Side-chain choices in a minibinder for MtrR

This site on the HTH-type transcriptional regulator MtrR, from Roseobacteraceae, poses a problem of mixed chemistry. Its helices present alanine, glycine and methionine alongside glutamines and residues of both charges, so a binder has to cover nonpolar surface while accommodating the polar groups around it.

Target sequence: MMETSDPDRVKQEAILGAAMAVLCQYGYRRTSMEDIAQAAGMSRPALYQHFRNKENIARCMVQVYFDQAVQAVTQALAGQGTVPDLLRAGYAAKTGPMIRDMLDSPHGAELLDLKDSQARDLVEDGAARITAVFADWLTREVAAGRVTLDAPPDETATLLLRALDGIKRPPYARFVAERDRLAALLGRGLQALL

Starting minibinder, 88 residues: MKSKIKEGENELTLSFTEEPSPDITIEYHIVFFKNFAVVVTTTKYPNGETRSPFFFKSFEDVKEKYKDKVEPGVFEEVLKKLDELFNR

Predicted structure:
């Protein structure tokens, strides 16, 4: 028998998701707190009880994404498999469910560009956390003899993640296909030769 | 898999879990609003948990993504309750 999450936390996260839907559809700059409240079927005062303003919502969205991504990537890279399979799993885990809506929505790119805006510090911190998880994975794979590197693990991890970011563009289905091909290519290149 | 449906004033919530591995539990709460849905996913790891929302623009997209994680007929029951809730 499963115990469910706290209903208030689920409600707060659902409101955050409603905000994301509105922001992806109409654009961060054009969307008001009133628009978000209307989309979530709630009054403005009720929305303000959860979030102070649109900037607070955007910062929460970034924090939630990276917290989930760090945990999901950590778990994916701790699994069993070949180097290409693990890289593919790590890339898939890093992508997460939110990226589909950002790539396929009319104005979702504004959310992807928060690194130059009000959430830059959180994006930089989150990217560094993800890079560290990949670097730790590479270190383990080198120690196990499965990976050969000609550069430090953190520099290699940075390169792997910059490569992933370089193909992150609409439509989502193409991004996923390219992500998987990129992981296979780079993973084979990382494998130690016998 | 055992799912639960809860009706609120302006939304309907479908809840269920899965255990993709012995160390990971994923709790799903699909919150249906009038014109879209939000899936709140809580992933429980051995040393922590994360929670994230993810939205869908249509009932059909949510159903296609999650139909195999719930009992047969659950999404049809959800649709019936959504019609009742939002056609009042």
């Amino acid at each position: 028998m499963m115990e469910t999450s706290d209903p208030d936390r689920v409600k707060q996260e659902a409101i955050l998701g409603a905000a994301m839907a509105v922001l992806c559809q109409y654009g961060y700059r054009r969307t008001s707190m009133e628009d978000i409240a209307q989309a979530a079927g709630m009054s403005r005062p009720a929305l303000y009880q959860h979030f102070r303003n649109k900037e607070n919502i955007a910062r929460c969205m970034v924090q939630v994404y990276f917290d989930q991504a760090v945990q999901a990537v950590t778990q994916a890279l701790a699994g069993q498999g070949t180097v290409p399979d693990l890289l593919r799993a790590g890339y898939a885990a890093k992508t997460g469910p939110m990226i589909r809506d950002m790539l396929d929505s009319p104005h979702g790119a504004e959310l992807l560009d928060l690194k130059d805006s009000q959430a830059r510090d959180l994006v930089e911190d989150g990217a560094a956390r993800i890079t560290a998880v990949f670097a730790d994975w590479l270190t383990r794979e080198v120690a196990a003899g499965r990976v050969t590197l000609d550069a430090p693990p953190d520099e290699t991890a940075t390169l792997l993640l910059r490569a992933l970011d370089g193909i992150k563009r609409p439509p989502y289905a193409r991004f996923v296909a390219e992500r998987d091909r990129l992981a296979a290519l780079l993973g084979r290149g990382l494998q130690a030769l016998l | 898999m055992k799912s639960k449906i809860k009706e609120g004033e302006n939304e309907l919530t479908l809840s269920f879990t899965e255990e993709p591995s012995p160390d990971i539990t994923i709790e799903y709460h699909i919150v249906f609003f009038k014109n879209f849905a939000v899936v709140v996913t809580t992933t429980k790891y051995p040393n922590g948990e994360t929670r994230s929302p993810f939205f869908f623009k249509s009932f059909e997209d949510v159903k296609e993504k999650y139909k195999d994680k719930v009992e047969p007929g659950v999404f049809e029951e959800v649709l019936k309750k959504l019609d009742e809730l939002f056609n009042r």

All structures and binding outcomes here are computed, not measured. The starting binder lays strands 3, 4 and 5 and nearby loops against the target, mainly along the helix carrying target V10, A14, G17 and A21. Each trial edits the binder and is compared with the running best, initially the starting design.

Q: What does F55K, on strand 5, do?

A: It makes a far poorer predicted binder. Binder F55 rests against target M20, A21 and D101, whereas the lysine variant cannot be placed reliably on the target. A flexible, charged side chain is probably a poor substitute for a ring on this largely nonpolar patch, even with an aspartate nearby. F55 stays.

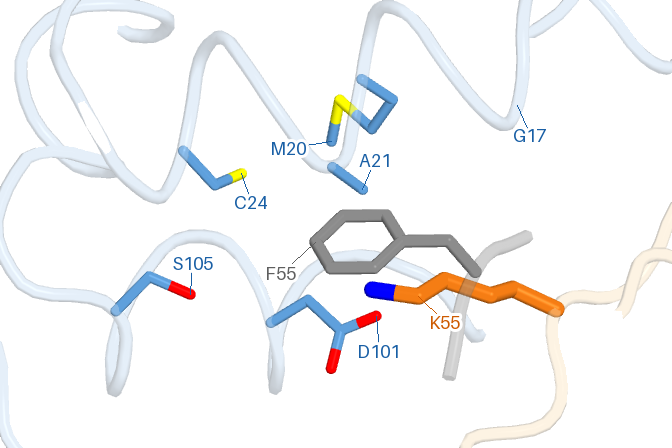
F55K is shown with the old side chain in gray, the new one in orange, and target residues including M20, A21 and D101 in blue. Here and below, any dashes link polar atoms that lie close in one sampled model; the text counts only contacts that most of the models share.

Q: How does F54R fare, one position earlier?

A: The modelled interaction is essentially unchanged. Binder F54 touches target P97 and R100. Arginine keeps the P97 contact but brings its positive charge near R100. The ring appears dispensable here, though the edit offers no gain and is not kept.

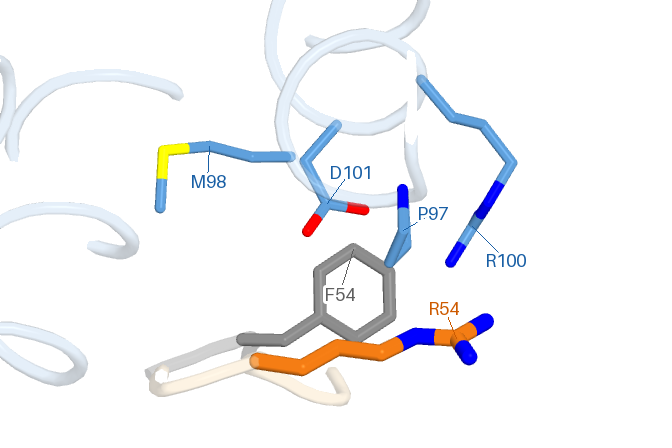
F54R is shown beside target P97, M98, R100 and D101.

Q: What follows from E27V/T50L, on strands 3 and 5?

A: The modelled interaction gets much weaker. Binder E27 hydrogen-bonds to target S5, including its backbone, and binder T50 lies against target Q68 and Q71. With both made hydrophobic, no dependable binding arrangement emerges. Removing polar groups that face polar partners may be the cause, but neither edit can be blamed alone. Both are dropped.

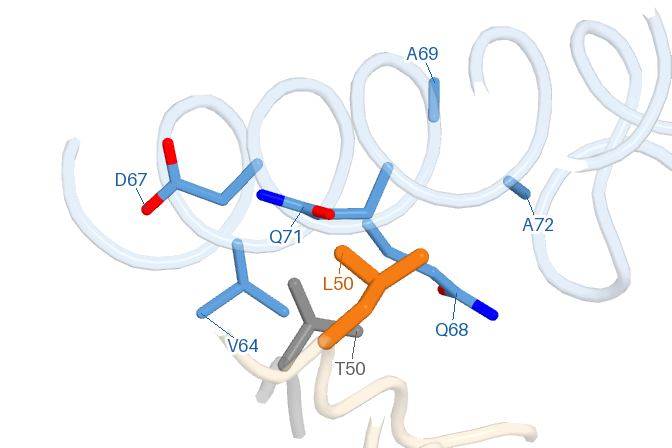
T50L is shown near target Q68 and Q71, with the variant laid onto the earlier design's pose.

Q: What about T50N/R51Q, which puts two amides on strand 5?

A: This variant is a poorer predicted binder and is set aside. In the running best, binder T50 meets target Q68 and Q71, while binder R51 leans on target E13 near the like charge of target R9. Glutamine would remove that repulsion, but also any charge attraction to E13. The variant's placement is uncertain, so its contacts cannot settle the cause.

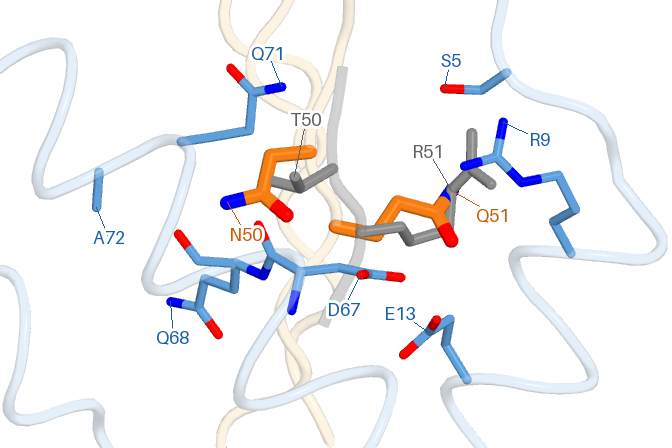
T50N/R51Q is shown with target residues including R9, E13, Q68 and Q71.

Q: How does T42S, on strand 4, compare?

A: Predicted binding stays about level. Binder T42 hydrogen-bonds to target S5, whereas serine makes no consistent contact, and binder P53 also loses touch with target M98. These interactions seem to contribute little. The starting design remains the running best.

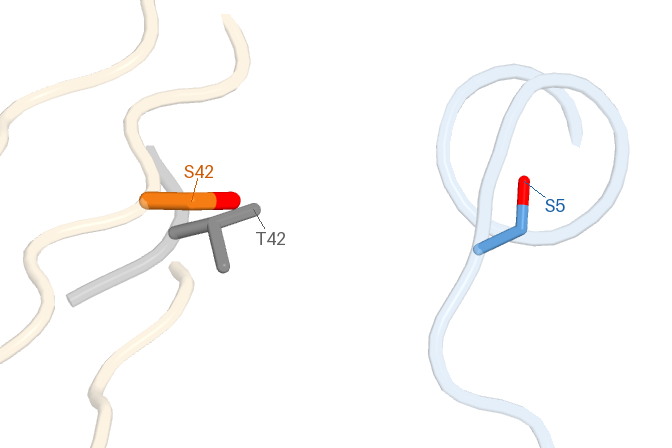
T42S is shown next to target S5.

Q: What happens with V38I/F55W, which enlarges side chains on strands 4 and 5?

A: The modelled interaction becomes far weaker. Binder V38 sits over target A14 and G17, and binder F55 over target M20, A21 and D101, but the variant has no trustworthy fit. Alanine and glycine let a binder approach a helix closely, so there may be little room for added bulk at these spots. The two effects cannot be separated, and neither edit is kept.

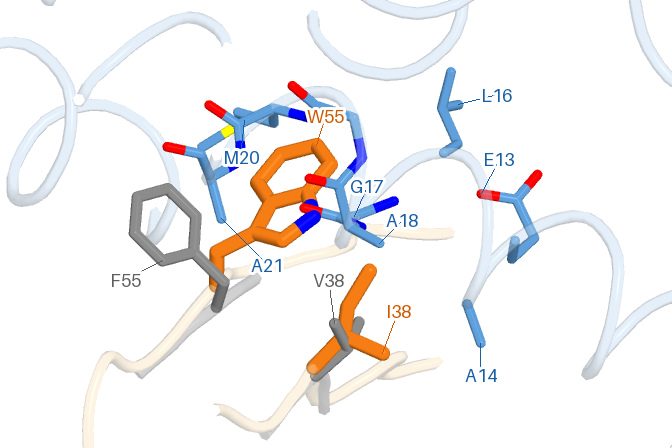
V38I/F55W is shown against target A14, G17, M20 and A21, with the variant laid onto the earlier design's pose.

Q: What is the effect of T50E on its own?

A: It gives a much poorer predicted binder. Threonine's fit against target Q68 and Q71 gives way to a complex with no reliable geometry. Because the edit stands alone, it shows that binder position 50 is sensitive, perhaps to glutamate's length, its charge or both. T50 is retained.

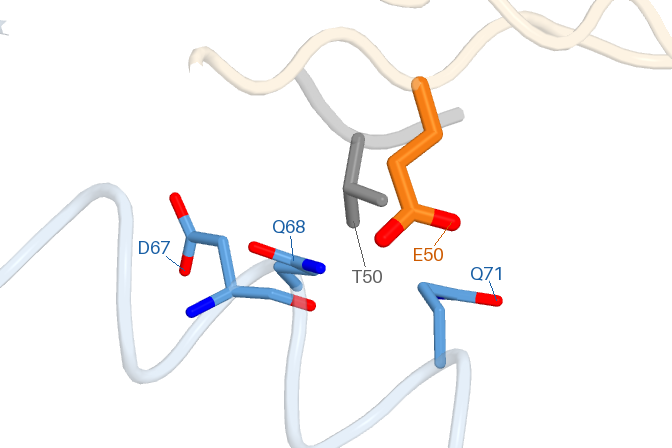
T50E is shown beside target D67, Q68 and Q71.

Q: What does F36L do in the loop before strand 4?

A: It yields a better predicted binder, which becomes the running best. Binder F36 touches target A18 and A39, while leucine keeps only A18. Elsewhere, target M98 trades its contact with binder P53 for one with binder F55. A smaller hydrophobic side chain may let the binder settle more comfortably, although the contacts alone do not explain the gain.

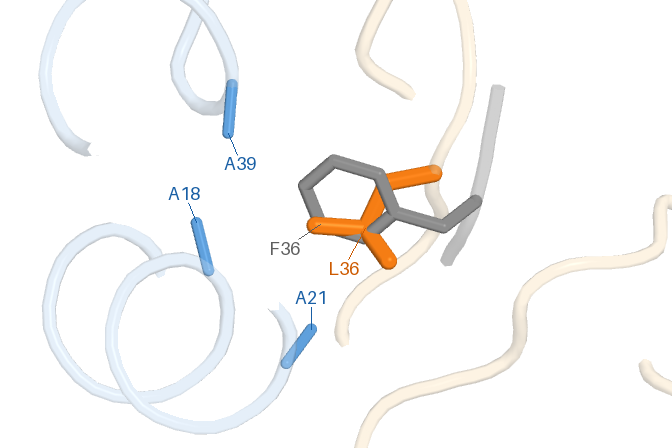
F36L is shown with target A18, A21 and A39.

Q: How does the pair of loop edits E11Y/L36W turn out?

A: The modelled interaction weakens sharply. Binder E11 forms a salt bridge with target K11, and binder L36 rests on target A18. After the edits, the binder's position is in doubt. Tyrosine cannot supply the negative charge, and tryptophan may crowd the helix, so either could be responsible. E11 and L36 remain.

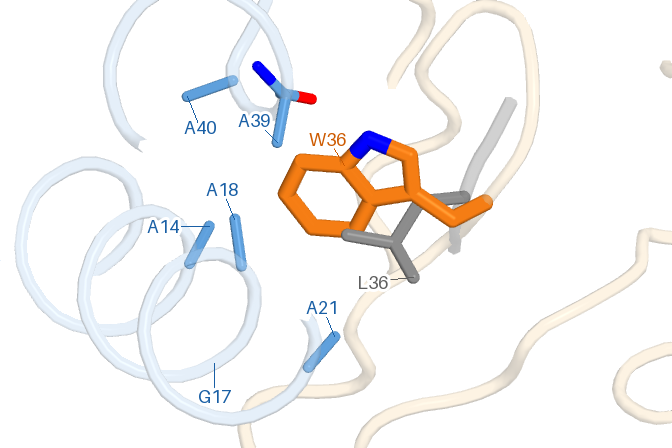
L36W is shown near target A18, A21 and A39, with the variant laid onto the earlier design's pose.

Q: What comes of T42Y/F54E, on strands 4 and 5?

A: The modelled interaction gets stronger, and both edits are carried forward. In the running best, binder T42 only grazes target S5, whereas tyrosine lies against target S5, R9 and V10. Binder position 54 goes from touching target P97 and M98 to touching M98 alone. The tyrosine's wider coverage is a plausible source of the gain, but no variant separates it from the glutamate's effect.

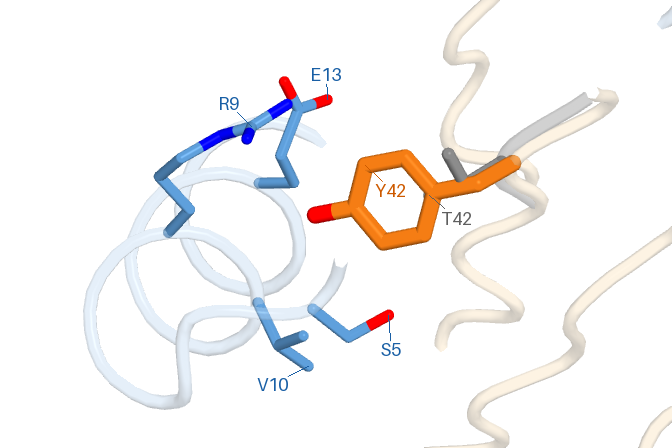
T42Y is shown among target S5, R9, V10 and E13.

Q: How does F55Q, a polar but uncharged replacement, compare?

A: It is a poorer predicted binder. Binder F55 now covers target M20, A21, C24, M98 and D101. Glutamine touches just target G17 and A21, hydrogen-bonding to the G17 backbone. Other contacts shift too, and binder N10 loses its hydrogen bond to the backbone of target G41. The new polar bond apparently cannot make up for the lost nonpolar coverage, so F55 is kept.

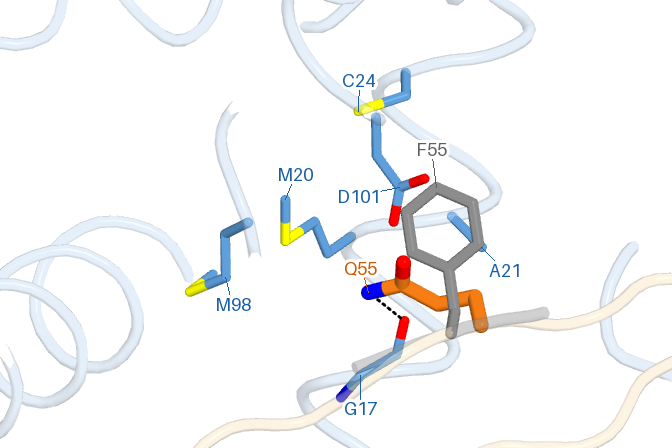
F55Q is shown with target G17, M20, A21, C24, M98 and D101.

Q: What does the charge reversal R51E do?

A: It leaves the modelled interaction much weaker. Binder R51 lies against target E13 and near target R9. Glutamate gains a salt bridge with R9 but stays against E13, now a like charge, and binder L36 loses a contact it has by this stage with target A21. Complementing E13, the residue directly touched, seems to matter more than complementing R9. The arginine stays.

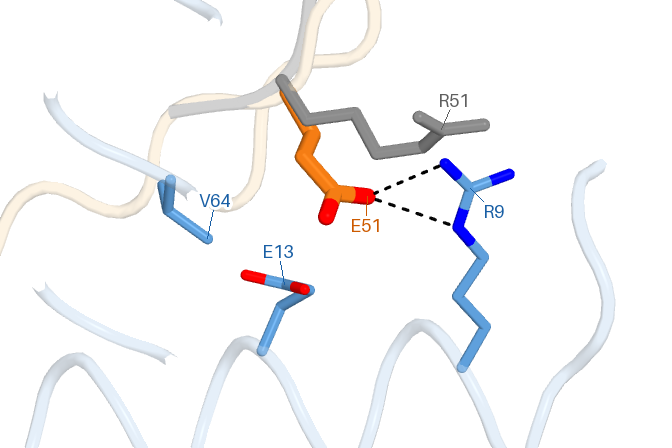
R51E is shown beside target R9, E13 and V64.

Q: What about T50S, which removes a methyl group?

A: Predicted binding is much the same. Serine meets target Q68 and Q71 just as threonine does, suggesting that a small hydroxyl-bearing side chain is enough here and that the methyl adds little. The running best keeps T50.

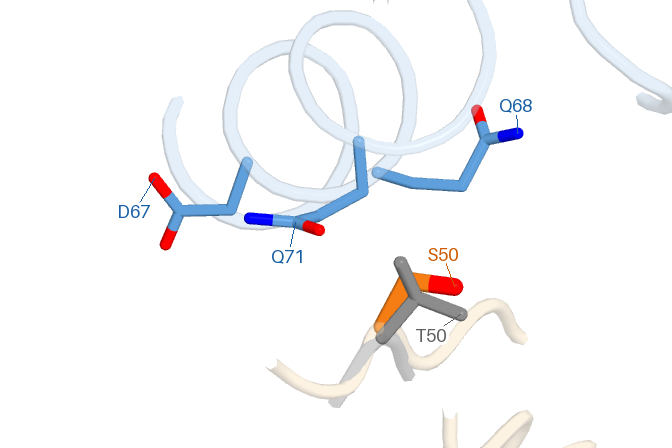
T50S is shown next to target D67, Q68 and Q71.

Q: What is the result of P53F, within strand 5?

A: The variant is a better predicted binder and takes over as the running best. Binder P53 at this point touches only target V64, while phenylalanine reaches target L16, G17 and M20 as well. The ring probably fills a nonpolar space between two helices that proline leaves open. Binder R51 also no longer sits close to the like charge of target R9, which may help.

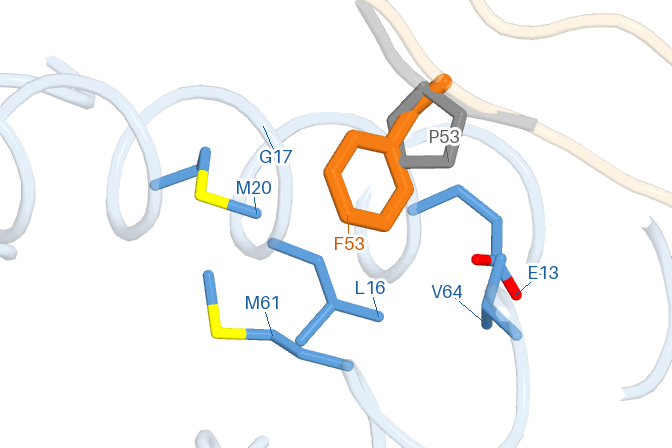
P53F is shown with target residues including L16, G17, M20 and V64.

Q: How does E19Y/F55R fare?

A: It is a far poorer predicted binder, and neither edit is kept. Binder position 19, in a loop, makes no lasting target contact as either residue. Arginine at binder position 55 keeps only target A21 from the ring's broad patch, while binder N10 and S52 part from target G41 and Q68, respectively. Given the lysine and glutamine results, losing F55 is the likelier cause, though an effect of E19Y cannot be excluded.

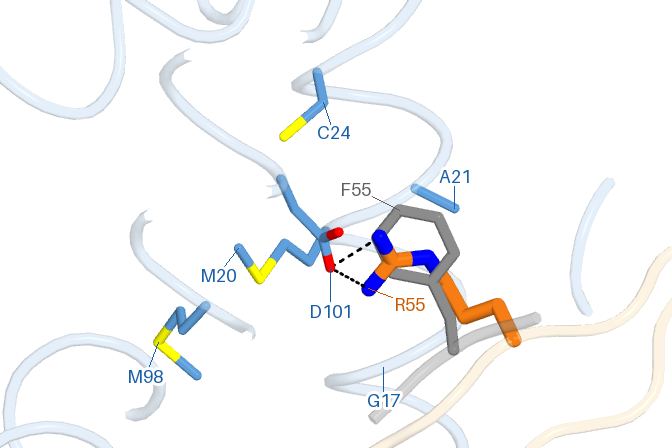
F55R is shown against target residues including M20, A21, C24, M98 and D101.

The best design overall carries F36L/T42Y/P53F/F54E. It is a far better predicted binder than the start, and its interface is modelled with confidence.

Final sequence: MKSKIKEGENELTLSFTEEPSPDITIEYHIVFFKNLAVVVTYTKYPNGETRSFEFFKSFEDVKEKYKDKVEPGVFEEVLKKLDELFNR

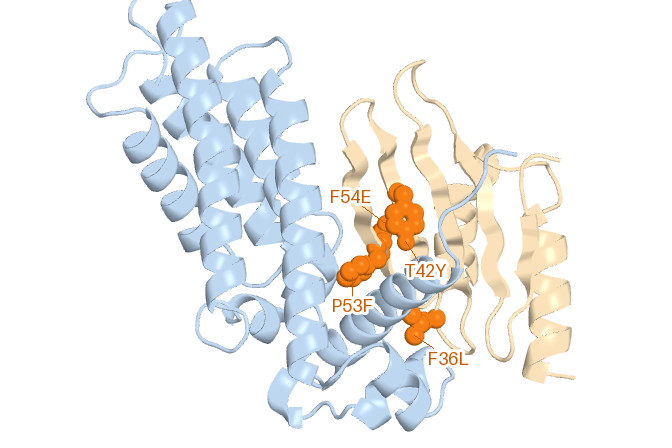
The whole final complex is shown with the target in pale blue, the binder in pale orange, and the side chains that differ from the start as orange spheres.

For this target, the predictions favor a closely fitted hydrophobic center. Binder F53 and F55 cover the surface around target M20, binder V38 sits over target A14 and G17, and leucine is preferred to phenylalanine at binder position 36. Binder Y42 extends the coverage toward target V10, though its benefit is seen only together with E54. Binder position 54 appears to tolerate either charge.

Around that center, the predictions favor threonine or serine at binder position 50 and arginine at 51, which forms a salt bridge with target E13 in the final model. They also support keeping binder E11 opposite target K11 and binder E27 opposite target S5, although that evidence comes from paired edits. They argue against a polar or charged residue at binder position 55, against glutamate at 50 or 51 and, less certainly, against extra bulk at 36, 38 or 55.